# Editing a minibinder against a Leptospira RelE family toxin

The target is a type II toxin-antitoxin system RelE family toxin from Leptospira.

Target sequence: MSNHRFSIINEDIVEKVIKNYSKPDKTQIKNTIDELKKNGINHAQVEPLTGAFTGAYRMKSGNYRIMFMIDQSSNKIKLLKIGPRENFYKRR

Starting binder: RPPMSKARRERLMAEIRAARKRFEAADGQEISVSDFIIQLFIAKETGRIPKTPAQEVVAETYKKFSVDDLDELLDVADAEED

Folding the sequences together gives this model.
């Protein structure tokens, strides 16, 4: 906690989304969320999105992706989507 | 700010679904309700100037919703997809 620069204003969705994931996958995502709070967009696994999602970012977490917006003036992050990399930007 | 009532939530979600159908017709590809709300949120927060008819639907639509409304509706849409 003491080395986190950013807070996630809707962090409770993480537990809701990963409720039924395997323990290794839960650990993977929780570690990624911790890294996000420490580093914001200054991380090798973070890239800005383009096209329809321009203005948001994505962070890789093993086989999962996390989409978020960030306000660096307030150090706040809002999580938009968490899910497997396959078909992450398309839902049918 | 008071929580969104069930009746208001249902009414606003119906508006979202109608706008989503107009977006799909203009864009030519299907999009989930949650991804459509995400696009509304991002476009509203960034002030994106629409360049295509589909983007014009997004811009017209997000003007009808506050950021707080979009936030609550996104939570509802995500829950319904599970």

Every structure and binding outcome here is a prediction drawn from a modelled interface, not a measurement.

## Trial 1

Q: Does Asp78Ala reduce the binder's predicted affinity for the target?

A: No, predicted affinity increases, making this the incumbent, the best design so far. Neither side chain at this helix 4 position keeps a target contact, so contacts do not explain the gain.

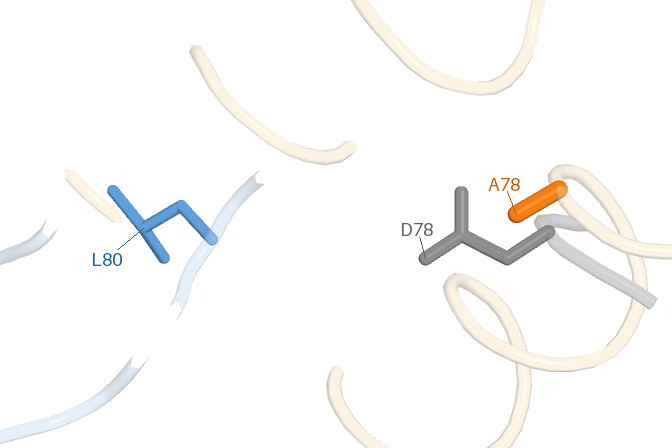
Asp78Ala near target Leu80, with the old side chain gray, the new one orange and target residues blue. Each close-up shows one of several predicted models, with close polar atoms joined by dashes; only those that persist from model to model count as bonds in the text.

## Trial 2

Q: Is modelled binding worse or better with Asp82Gln?

A: Better, and the edit is kept. The binder's terminal aspartate had no lasting partner. Glutamine, longer and uncharged, rests against target Val17 and hydrogen-bonds to its backbone, which may help secure the tail. Binder Glu30 also meets target Arg92.

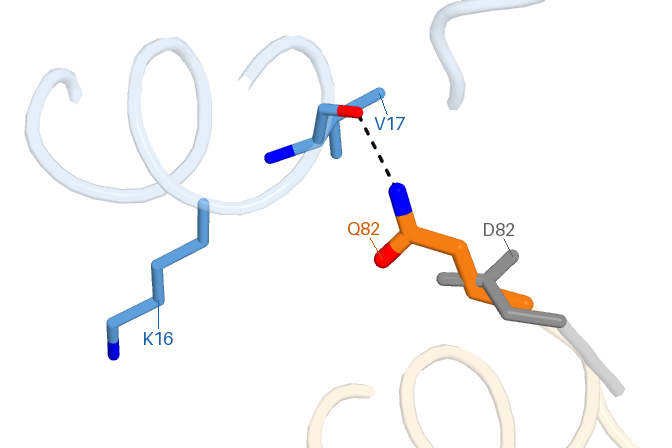
Asp82Gln with target Lys16 and Val17.

## Trial 3

Q: Might the variant with Glu30Tyr and Gln82Glu be expected to bind more poorly?

A: No; similar binding is expected, and the incumbent stays. In a binder loop, Tyr30 touches target Arg91 as well as Arg92, while binder Glu82 lets go of target Val17. A gain and a loss may cancel, but neither is isolated.

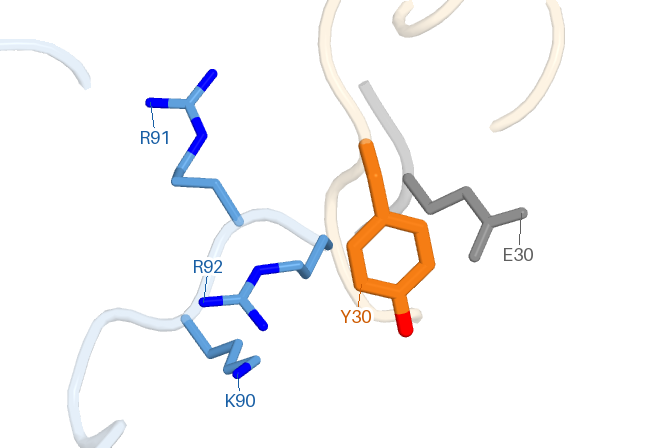
Glu30Tyr with target Lys90, Arg91 and Arg92.

## Trial 4

Q: Does Asp71Phe reduce predicted affinity?

A: No, it seems steady, and the edit is dropped. This helix 4 position trades a salt bridge with target Lys78 for packing against target Ile9, Asn10 and Lys78. The ring may only repay what is lost, including the hydrogen bond from binder Gln82.

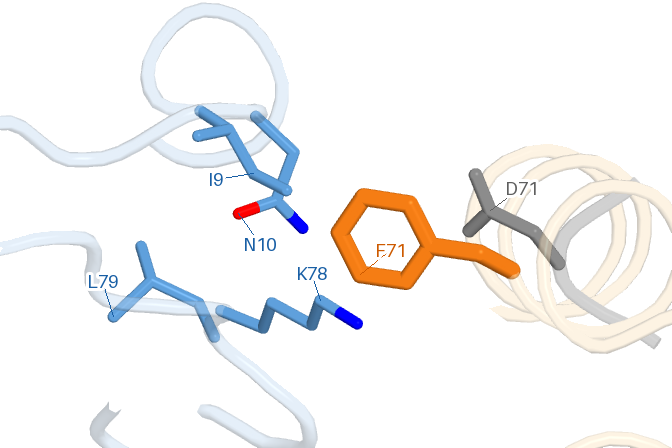
Asp71Phe with target Ile9, Asn10, Lys78 and Leu79.

## Trial 5

Q: Is modelled binding worse or better with Glu45His and Gln82Asn?

A: Neither; it is about unchanged, so the incumbent stands. In binder helix 2, His45 lies against target Met69 as glutamate did. The shorter Asn82 loses hold of target Val17, with no evident cost in this pairing.

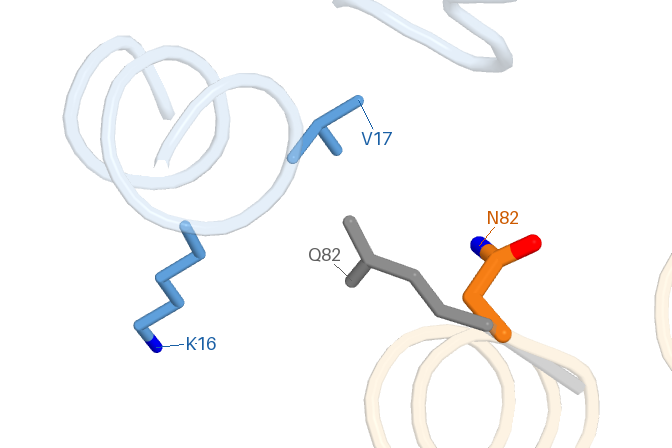
Gln82Asn with target Lys16 and Val17.

## Trial 6

Q: Might the Gln82Val variant be expected to bind more poorly?

A: Yes, poorer binding is expected, so glutamine stays. Valine's side chain cannot hydrogen-bond and does not settle on target Val17, and binder Glu30 parts from target Arg92. These losses may add up, though other variants tolerate a detached tail.

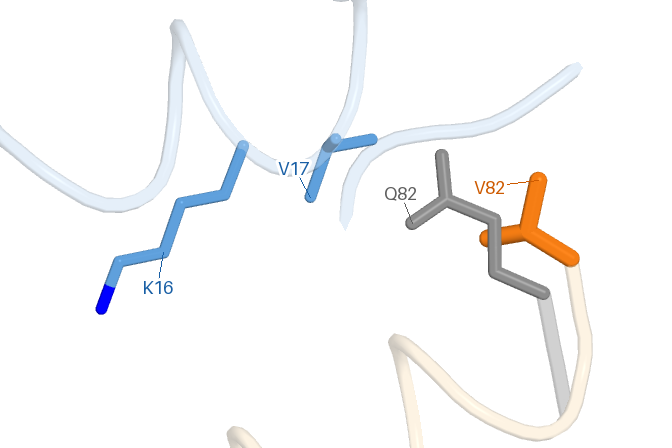
Gln82Val with target Lys16 and Val17.

## Trial 7

Q: Does Ile38Lys reduce predicted affinity?

A: Yes, predicted affinity falls sharply, and the edit is rejected. In binder helix 2, Ile38 nestles against target Phe53, Leu80 and Lys81. The variant cannot be placed reliably, but a positive charge probably suits neither the hydrophobic patch nor the neighboring target lysine.

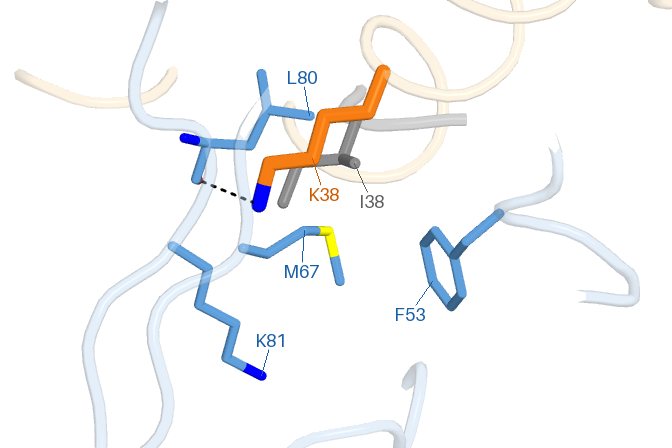
Ile38Lys with target Phe53, Met67, Leu80 and Lys81.

## Trial 8

Q: Is modelled binding worse or better with Asp68Leu?

A: Better, and the edit joins the incumbent. Neither residue holds a target contact, so the effect looks indirect. Further along helix 4, binder Asp71 gains a backbone hydrogen bond to target Lys78, and binder Asp75 hydrogen-bonds to target Asn10. Removing a charge may help this acidic helix settle.

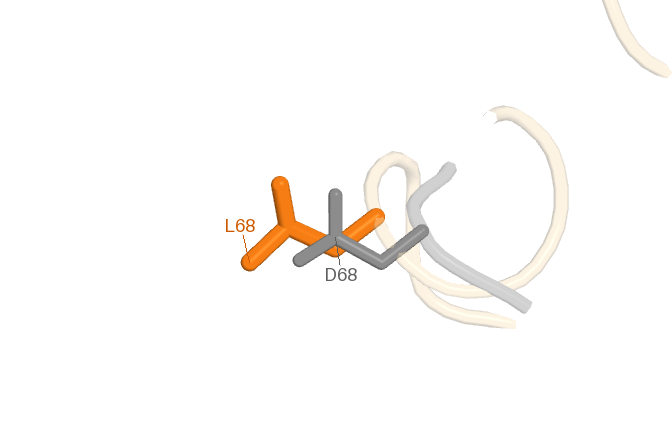
Asp68Leu, with no target residue near enough to draw.

## Trial 9

Q: Might the Asp75Gly variant be expected to bind more poorly?

A: No; binding is predicted to be similar, and the incumbent stays. Glycine gives up a hydrogen bond to target Asn10 and a salt bridge to target Lys78, only grazing target Ile13 and Lys16. New contacts, including binder Leu74 against target Ile13, may compensate.

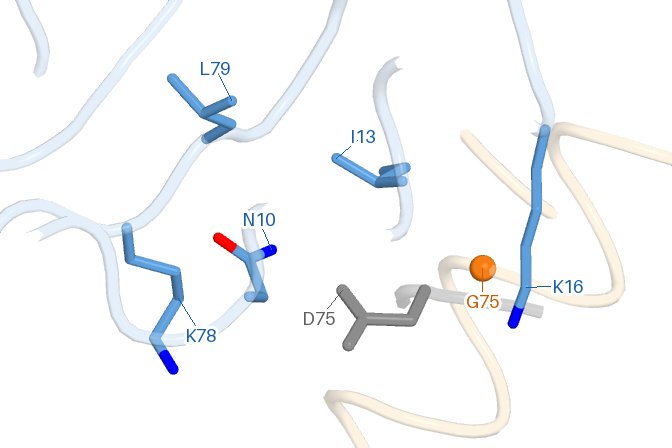
Asp75Gly with target Asn10, Ile13, Lys16 and Lys78.

## Trial 10

Q: Do Asp35Arg and Ala79Met reduce predicted affinity?

A: Yes, predicted affinity drops greatly, and neither is kept. In the incumbent, Asp35 forms a salt bridge with target Lys81, and Ala79 sits against target Lys16. The variant has no trustworthy bound structure. Charge repulsion at the first site or crowding at the second could be responsible.

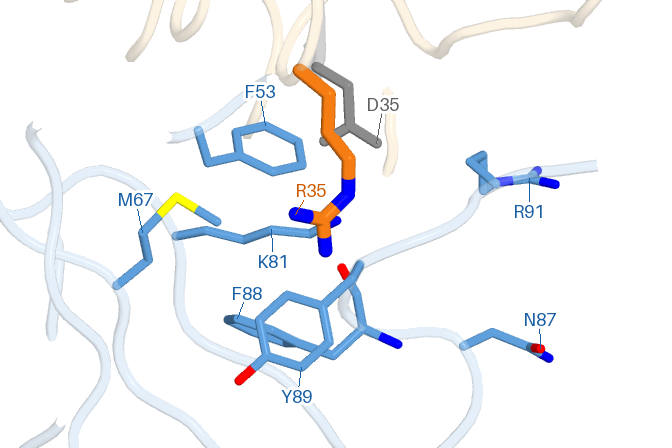
Asp35Arg, laid onto the earlier design's pose, with target residues including Phe53, Lys81 and Arg91.

## Trial 11

Q: Is modelled binding worse or better with Gln39Leu and Asp71Trp?

A: Worse, so both are dropped. Binder Leu39 presses on target Ala52 and Phe53, which glutamine only brushed. Binder Trp71 lies against target Asn10 and Lys78 but forfeits aspartate's salt bridge and backbone hydrogen bond. Binder Arg48 also loses its hydrogen bonds to the target backbone. The polar losses may outweigh the packing, though neither edit can be singled out.

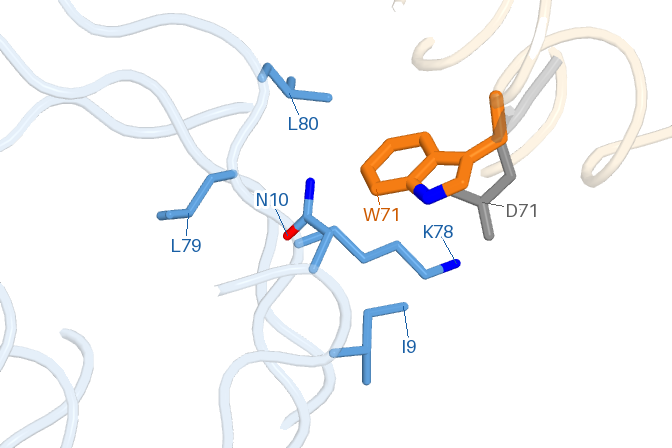
Asp71Trp with target residues including Ile9, Asn10 and Lys78.

## Trial 12

Q: Might the Thr46Gln variant be expected to bind more poorly?

A: Yes, poorer binding is expected, and threonine stays. Both helix 2 side chains skim target Gly55 and Met69, with glutamine also just reaching target Thr54. Binder Gln82 even gains hydrogen bonds, so the contacts leave the decline unexplained.

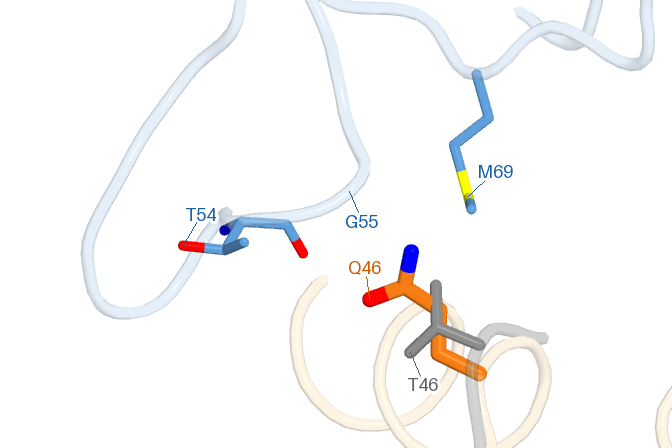
Thr46Gln with target Thr54, Gly55 and Met69.

## Trial 13

Q: Do Asp71Leu and Asp75Gly reduce predicted affinity?

A: No, predicted affinity increases greatly, and both are carried forward. Both aspartates surrender salt bridges to target Lys78, which now pairs with binder Glu45. Binder Leu71 fits against target Ile9, Asn10 and Lys78, and binder Leu74 meets target Ile13. Since Asp75Gly alone is neutral, leucine's hydrophobic packing probably drives the gain, though it may need the glycine nearby.

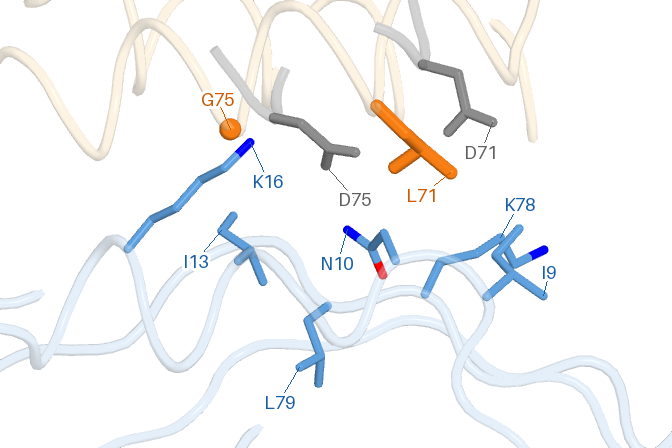
Asp71Leu and Asp75Gly with target residues including Ile9, Asn10, Ile13 and Lys78.

## Trial 14

Q: Is modelled binding worse or better with Arg48Lys?

A: Neither; it is about the same, and arginine stays. In the incumbent, this loop residue only brushes target Gly51 and Ala52. Lysine keeps the charge and a faint touch on target Gly51, so little seems to be at stake.

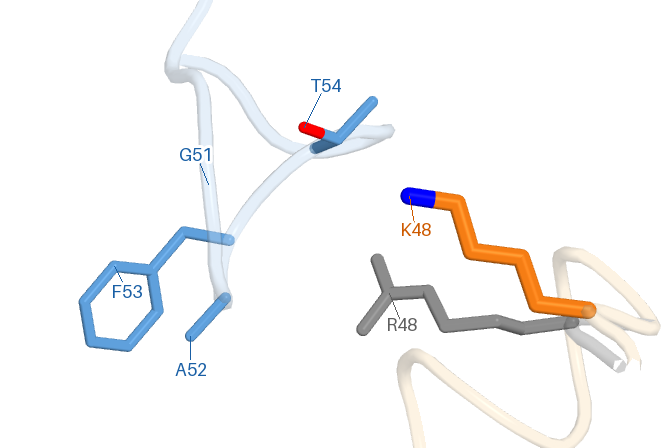
Arg48Lys with target Gly51, Ala52, Phe53 and Thr54.

## Trial 15

Q: Might the Asp35Leu variant be expected to bind more poorly?

A: No; similar binding is expected, and the incumbent stands. The helix 2 salt bridge to target Lys81 gives way to packing against target Phe53 and Arg91. Nonpolar contact can apparently stand in for the charge pair.

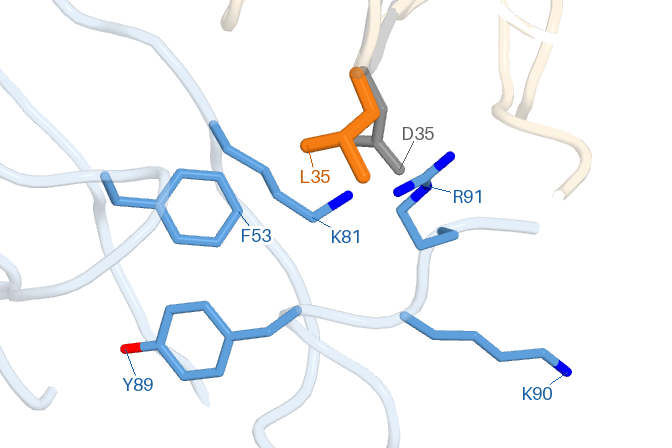
Asp35Leu with target residues including Phe53, Lys81 and Arg91.

## Trial 16

Q: Does Leu74Phe reduce predicted affinity?

A: Yes, predicted affinity decreases steeply, and leucine stays. Both side chains reach from helix 4 to target Ile13 and Leu80, so the partners alone do not explain it. The larger, rigid ring may fit poorly between them.

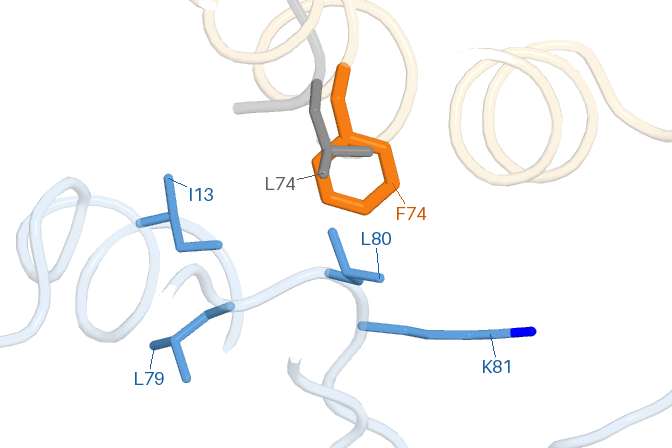
Leu74Phe with target Ile13, Leu79, Leu80 and Lys81.

## Trial 17

Q: Is modelled binding worse or better with Gln39Arg?

A: Neither; it is about unchanged, and the edit is dropped. Where glutamine grazed target Ala52 and Phe53, arginine leans on Ala52 but brings its positive charge near target Arg91. Repulsion may offset the added contacts.

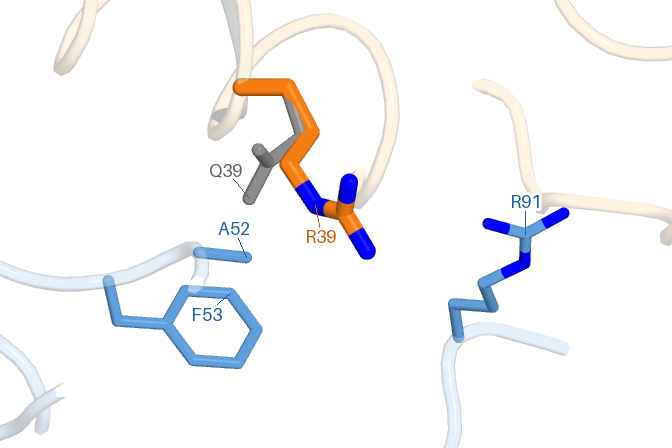
Gln39Arg with target Ala52, Phe53 and Arg91.

## Trial 18

Q: Might the Leu71Phe variant be expected to bind more poorly?

A: Yes, poorer binding is expected, so leucine remains. Both residues contact target Ile9, Asn10 and Lys78. As neither earlier variant with a ring here brings a gain, the site seems to prefer leucine's smaller, branched shape.

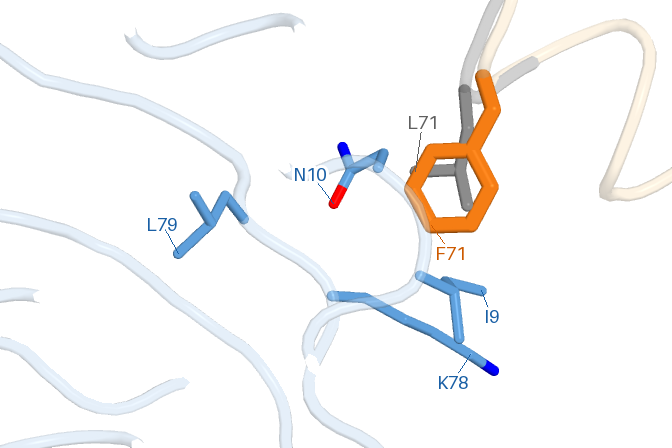
Leu71Phe with target Ile9, Asn10, Lys78 and Leu79.

## Trial 19

Q: Does Gln82Val reduce the present incumbent's predicted affinity?

A: No, it seems steady, and glutamine stays. Here glutamine rests on target Val17 without a hydrogen bond, and valine keeps that contact while adding target Lys19. The tail stays attached, which may explain the difference from trial 6.

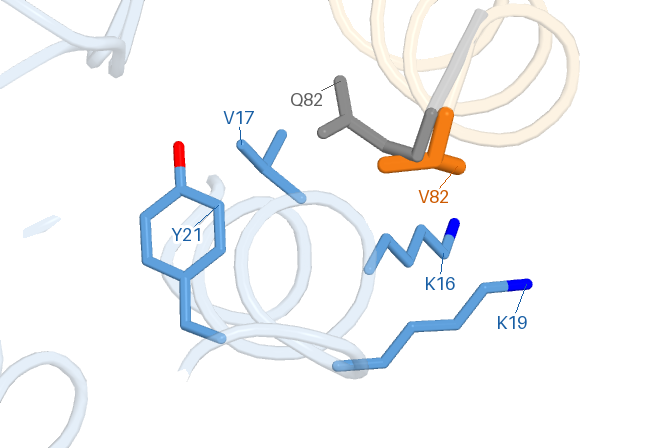
Gln82Val with target Lys16, Val17, Lys19 and Tyr21.

## What this target wants from a binder

The best design is that of trial 13, predicted to bind far better than the start. It carries Asp68Leu, Asp71Leu, Asp75Gly, Asp78Ala and Asp82Gln.

Final binder: RPPMSKARRERLMAEIRAARKRFEAADGQEISVSDFIIQLFIAKETGRIPKTPAQEVVAETYKKFSVLDLLELLGVAAAEEQ

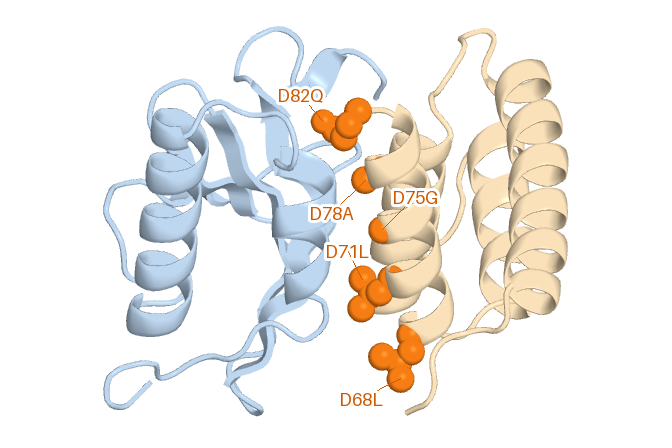
The final complex, with the target pale blue, the binder pale orange and side chains that differ from the start as orange spheres.

The predictions favor a hydrophobic core around target Leu80. Binder Ile38, Phe41 and Ile42 all reach it from helix 2, and between them also cover target Phe53, Met69, Lys78 and Lys81. On helix 4, they favor leucine at position 71, against target Ile9, Asn10 and Lys78, and at position 74, against target Ile13 and Leu80. The binder's small Ala78 and Ala79 and its Gln82 continue along target Ile13, Lys16 and Val17.

Acidic residues at binder positions 35 and 45 pair with target Lys81 and Lys78, though leucine serves about as well at 35. The predictions otherwise favor fewer aspartates in and after helix 4, even away from the interface. In the binder, they argue against lysine at 38, aromatic rings in place of leucine at 71 or 74, glutamine at 46, and arginine at 35 combined with methionine at 79.